A binder for this site on a bacterial NAD(P)-binding domain-containing protein faces two kinds of chemistry. The surface presents aromatic and aliphatic side chains, which favor being covered, alongside glycine-containing loops whose polar backbone needs new partners if water is displaced.

The target sequence is: MKNVLITGGAGFIAHHLIYYLILNTDWNLVSLDRLDYSGNLNRLDNILSNLTSEQKSRIKVVFHDLKSEINPWIKKELGEINIILHLAAGSHVDRSINFPMEYVLDNVVGTANILDYARYLNDEKKTRKTCIF

The starting minibinder, of 83 residues, is: GTLRIDITKNDDGNYDLYFELTDDDDDDDDDDDDGYFEAEIRYDKDNNELKIKARFRNLDDDDKDEAIRLAKIMFFVIKEEMA

Every structure and binding outcome here is a prediction, with no experimental measurement behind it. Each round mutates the baseline, the best design so far. Residues belong to the binder unless identified as the target's.

## Round 1

With T2M+L21G+E66R installed, the design is predicted to be a far inferior binder. In the baseline, Leu21 rests against target Ile13 and His16, Glu66 meets the same isoleucine, and Thr2 grazes the histidine. The variant has no reliable bound arrangement, so removing the leucine side chain and reversing a charge are only plausible causes. The baseline stays.

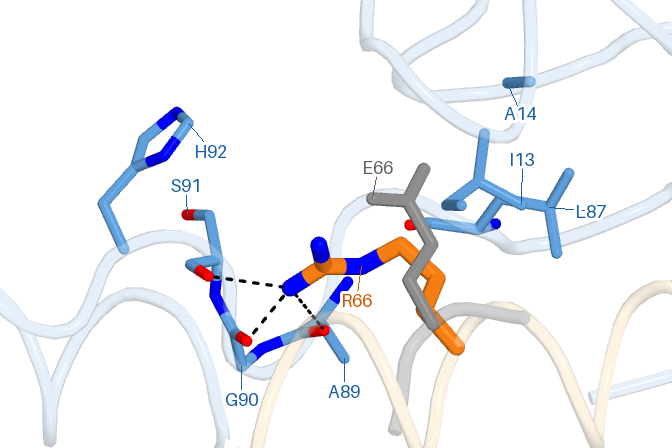
E66R, with the old side chain gray, the new one orange, and target residues including Ile13, Leu87 and His92 blue. Each close-up shows one of several predicted models, with close polar atoms joined by dashes; the text counts only contacts that most of the models share.

## Round 2

For D25N+D61E+E66D, predicted affinity stays about level. The shorter Asp66 keeps both the charge and the contact with target Ile13. Asn25 only brushes target Phe12, and position 61 makes no lasting contact. The mutations are not retained.

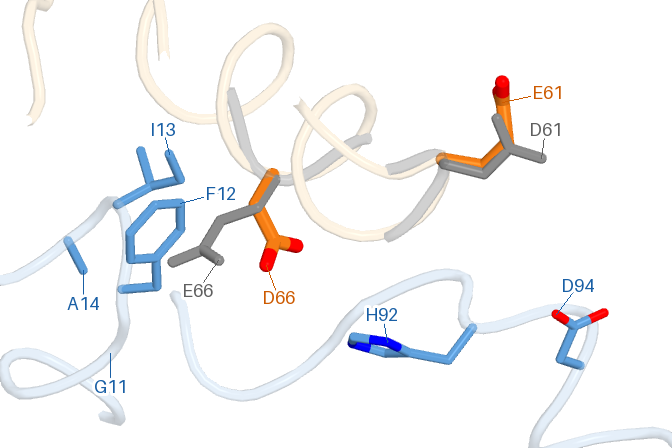
E66D and D61E, with target Phe12, Ile13 and His92.

## Round 3

For D65A+L70A+I73Q, the computed binding verdict is strongly favorable. All three lie in the binder's helix. Ile73 touched target Phe133; Gln73 also reaches target Leu85 and His86, hydrogen-bonding to the latter's backbone. Ala70 keeps target Leu87 but gives up target Ile13 and Leu17, while Ala65 loses a marginal contact.

Elsewhere, the Ile5 backbone gains a hydrogen bond to target Tyr20, while Asp62 and Arg69 lose theirs to target His92 and His86. A smaller residue at 70 may let the helix settle while glutamine satisfies a polar backbone group, though their effects are not separated. This becomes the baseline.

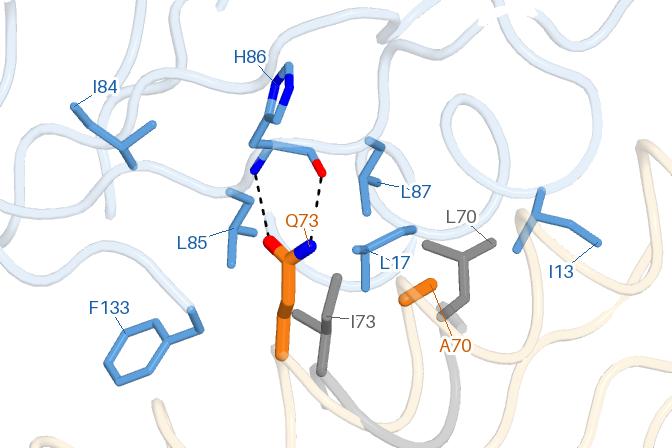
I73Q and L70A, with target Leu85, His86, Leu87 and Phe133.

## Round 4

The I7M+D62Y variant is expected to gain affinity. On the helix, Asp62 lay against target His92; Tyr62 covers target Ala89 as well, although Phe76 and Val77 slip off target Phe133. Position 7 has no persistent contact before or after, making the broad aromatic ring the likelier contributor. Both mutations carry forward.

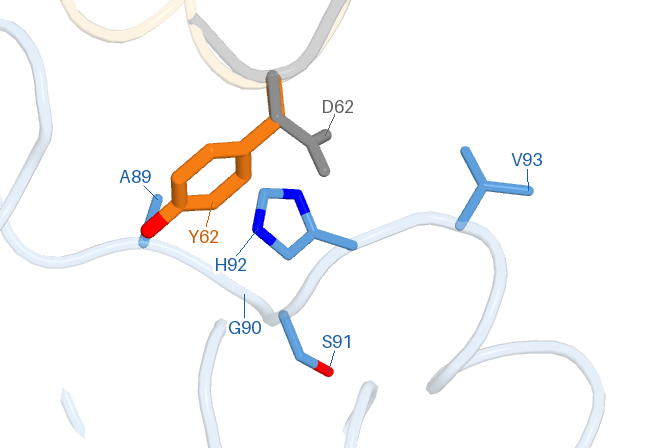
D62Y, with target Ala89 through Val93.

## Round 5

With I5Q+L59S+D63S present, the modelled hold on the target loosens greatly. Ile5, in the first strand, lay against target Tyr20, while Leu59 and Asp63 met target Phe12. No dependable complex emerges, perhaps because polar or smaller replacements cover these rings poorly. The variant is dropped.

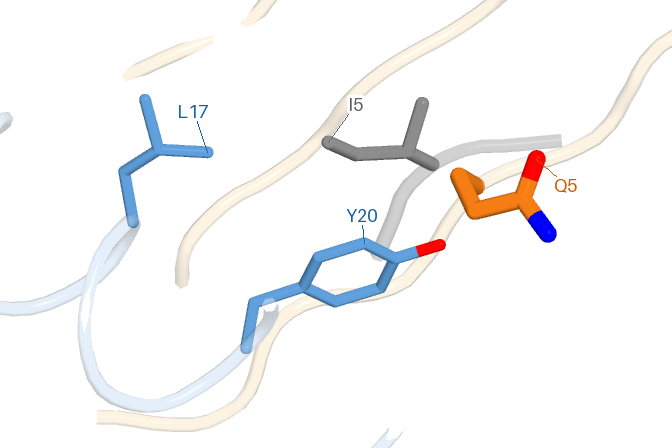
I5Q laid onto the baseline's pose, with target Leu17 and Tyr20.

## Round 6

The L3F+E66K+M74A form is predicted to perform far worse than the baseline, which stands. By now Glu66 hydrogen-bonds to the backbone of target Phe12, Ile13 and Ala14, at the start of a helix. Such sites expose NH groups that suit a carboxylate but not lysine. Leu3 and Met74 both touched target Leu17, however, and without a credible model of the bound variant, any of the three could be responsible.

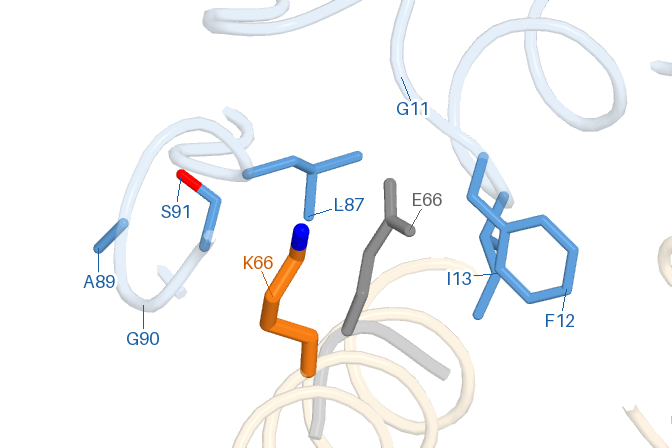
E66K, with target Gly11, Phe12 and Ile13.

## Round 7

With G35K+A54T+I78F installed, the design is predicted to be a superior binder. None of these positions had a stable contact. Now Lys35, in the third strand, lies against target Phe12, and Phe78, on the helix, meets target Trp27 as Met82 leaves it. Thr54 makes no lasting contact. Lysine's methylene chain and the new ring plausibly shield the target's aromatic surface. All three join the baseline.

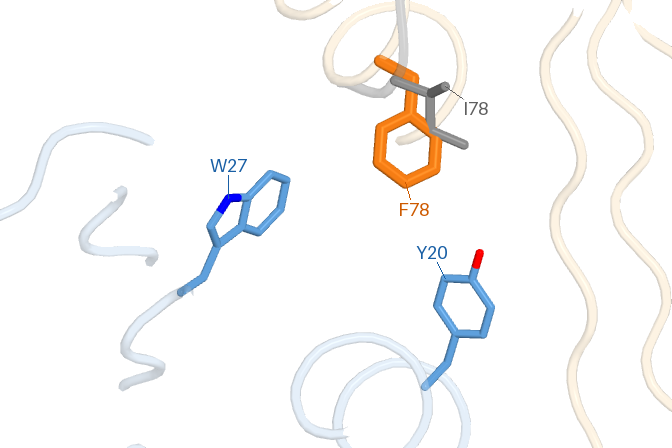
I78F, with target Tyr20 and Trp27.

## Round 8

For E66D+E81Q, computed affinity falls. Asp66 still touches target Ile13 but, one methylene shorter, lacks glutamate's backbone hydrogen bonds. Gln81 stays on target Trp27 but forfeits the salt bridge to target Lys2. Either loss could matter; E66D may have been tolerated in round 2 because those hydrogen bonds had not yet formed. Neither mutation is kept.

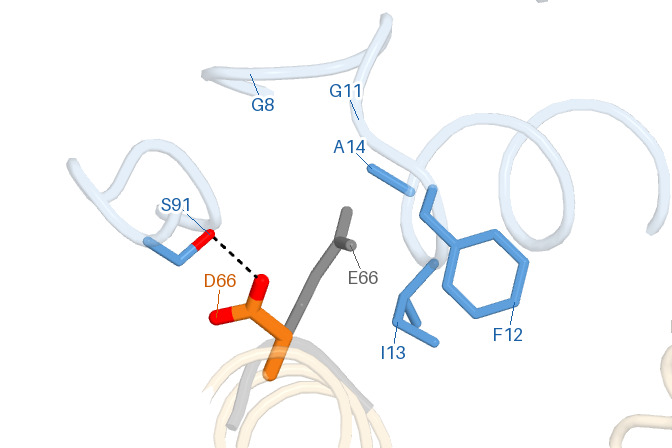
E66D, with target Gly11 through Ala14.

## Round 9

For F19Y+E66R+F76M, the predicted binding verdict is unfavorable. Tyr19 still grazes target Ile13, and Met76 touches target Phe133, as Phe76 does in the present baseline. Arg66 trades glutamate's hydrogen bonds for others to the backbone of target Leu87 and Ala89, while Arg69 shifts its bond from target Leu87 to His86. The exchange appears to be a poor one, and the baseline stays.

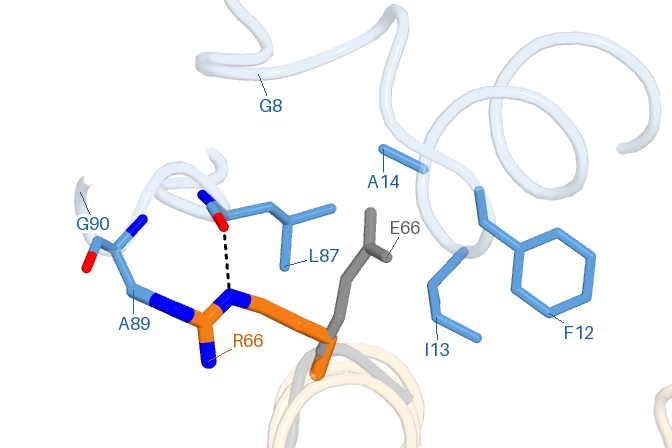
E66R, with target Ile13, Leu87 and Ala89.

## Round 10

The R4F+F19K+E66Q variant is expected to lose much affinity, and is discarded. Arg4 and Phe19, both in strands, scarcely reached the target. Glutamine removes the charge at 66, and lysine at 19 might disturb the binder's own fold, but the variant cannot be placed reliably enough to tell.

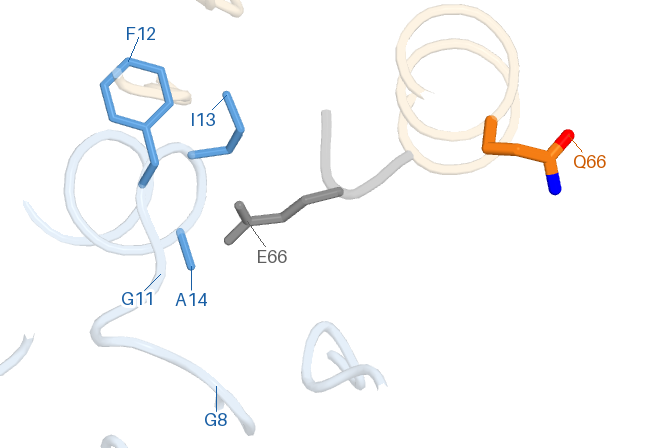
E66Q laid onto the baseline's pose, with target Gly11 through Ala14.

## Round 11

With D26E+N47S present, the modelled hold is essentially unchanged. Neither loop position engages the target before or after. Tyr62 loses contact with target His92 at no evident cost. The baseline is retained.

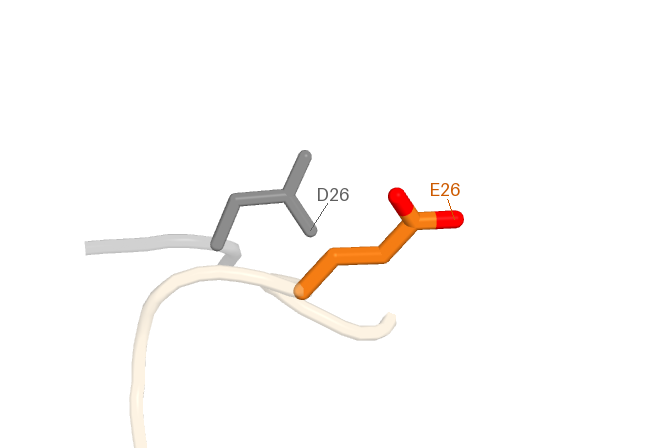
D26E, with no target residue close enough to draw.

## Round 12

The L21I+A67S form is computed to perform far worse than the baseline. In the second strand, Ile21 keeps target His16 but exchanges target Phe12 for Ile13. Ser67 touches that isoleucine as alanine did, bringing a hydroxyl to a nonpolar surface. Tyr62 and Phe78 lose target His92 and Trp27, respectively, suggesting that small changes here shift the wider interface. Both mutations are dropped.

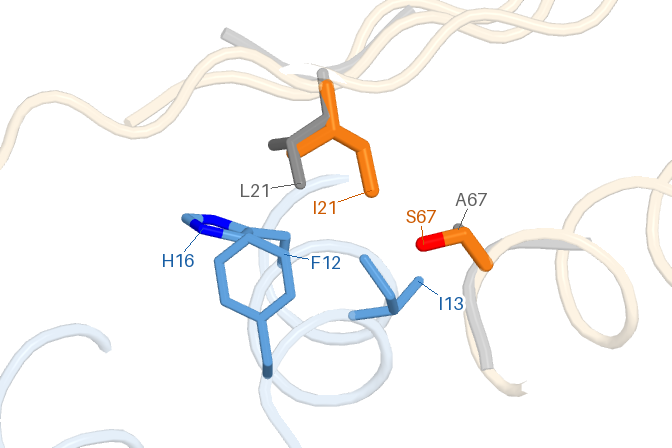
L21I and A67S, with target Phe12, Ile13 and His16.

## Round 13

With E66S+A67M+R69E installed, the design is predicted to be a far inferior binder. Ser66 loses the backbone hydrogen bonds and hardly reaches target Ile13, while Glu69 loses arginine's packing and hydrogen bond with target Leu87. Met67 adds contact with target Phe12, which apparently cannot repay these losses. The baseline stands.

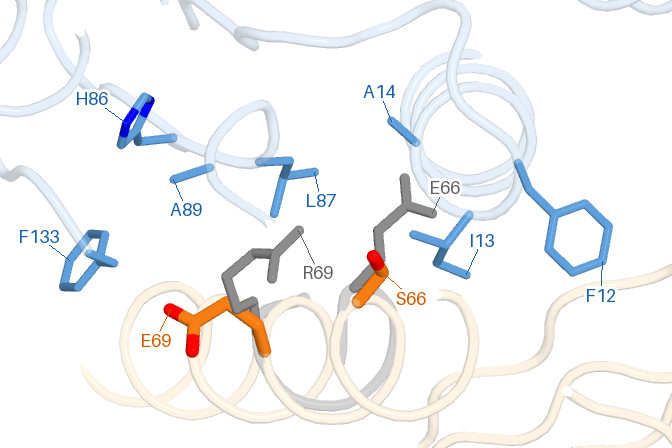
E66S and R69E, with target Ile13, Leu87 and Phe133.

## Round 14

For L21M+E66L+F78W, predicted affinity falls. Leu66 fits against target Ile13 and Leu87, but its side chain cannot hydrogen-bond. Met21 adds target Ile13, and Trp78 meets target Tyr20 in place of Trp27. Nonpolar packing seems no substitute for the carboxylate, though the relocated ring may also cost something. None carries forward.

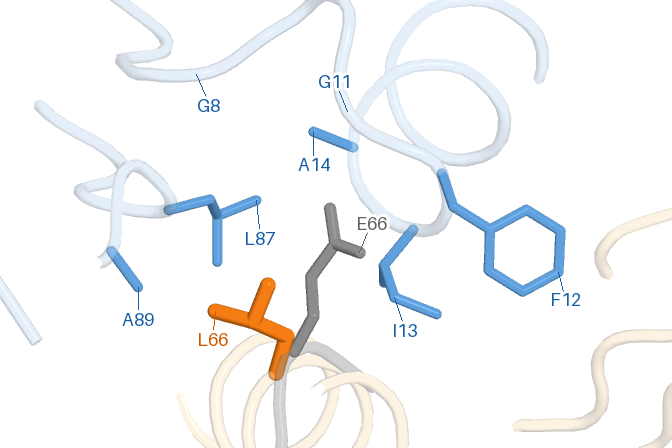
E66L, with target Phe12, Ile13, Ala14 and Leu87.

## Round 15

For L3Y+A67S+R69W, the computed binding verdict is strongly unfavorable. Leu3 nestled among target His16, Leu17 and Tyr20, Ala67 touched target Ile13, and Arg69 bonded to the backbone of target Leu87. Bulky rings may not fit, and Ser67 recurs from round 12, but no trustworthy complex is available to distinguish these causes. The baseline stays.

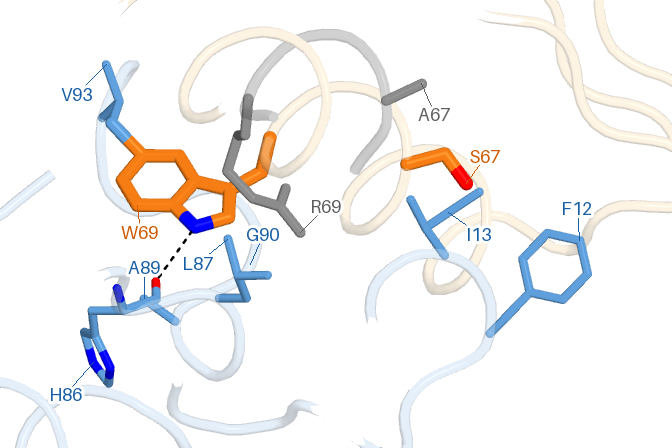
R69W and A67S, with target Ile13, His86 and Leu87.

## Round 16

The L3V+D23Y+V77I variant is expected to lose affinity. Tyr23 keeps target Phe12 and adds a hydrogen bond to target His16, and Ile77 adds target Leu85. However, the shorter Val3 no longer reaches target Leu17, and Glu81 leaves target Trp27. The contacts alone do not explain why the losses prevail. The variant is set aside.

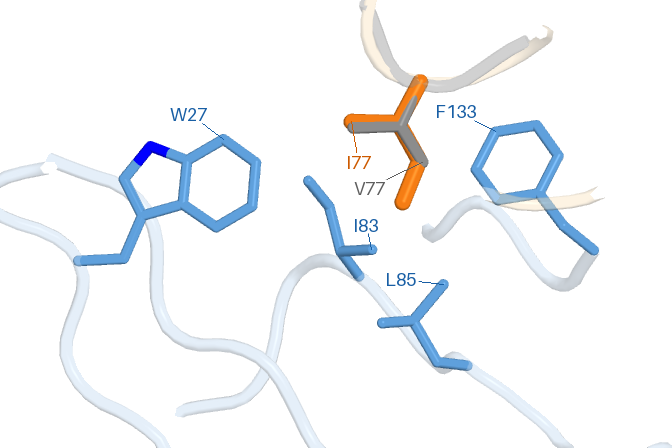
V77I, with target Trp27, Ile83, Leu85 and Phe133.

## What the predictions favor

The best design comes from round 7. It carries I7M+G35K+A54T+D62Y+D65A+L70A+I73Q+I78F and is predicted to bind far better than the start.

Its sequence is: GTLRIDMTKNDDGNYDLYFELTDDDDDDDDDDDDKYFEAEIRYDKDNNELKIKTRFRNLDDYDKAEAIRAAKQMFFVFKEEMA

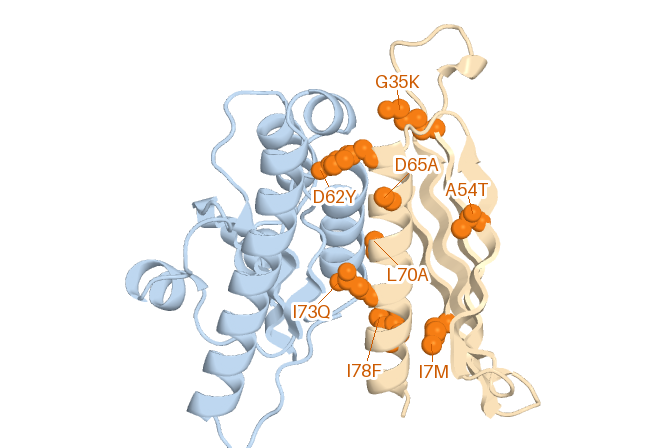
The final complex, with the target pale blue, the binder pale orange, and side chains that differ from the start as orange spheres.

The predictions favor a helix whose polar side chains reach the target's backbone: glutamate at 66 for target Phe12 through Ala14, arginine at 69 for target Leu87, and glutamine at 73 for target His86 and Phe133. Glu81 adds a salt bridge to target Lys2. Because mutations came in groups, each preference is an inference, with Glu66 the most often tested.

Around these bonds, the models favor close packing: Leu3, Ile5, Leu21 and Met74 along the target helix from Phe12 to Tyr20, Lys35 on target Phe12, Tyr62 by target His92, Val77 and Phe78 on target Trp27, and small alanines at 67 and 70. They argue against shortening, neutralizing or reversing the charge of Glu66, replacing Arg69, putting polar or bulky groups at 67, and reshaping the aliphatic side chains at 3, 5 and 21.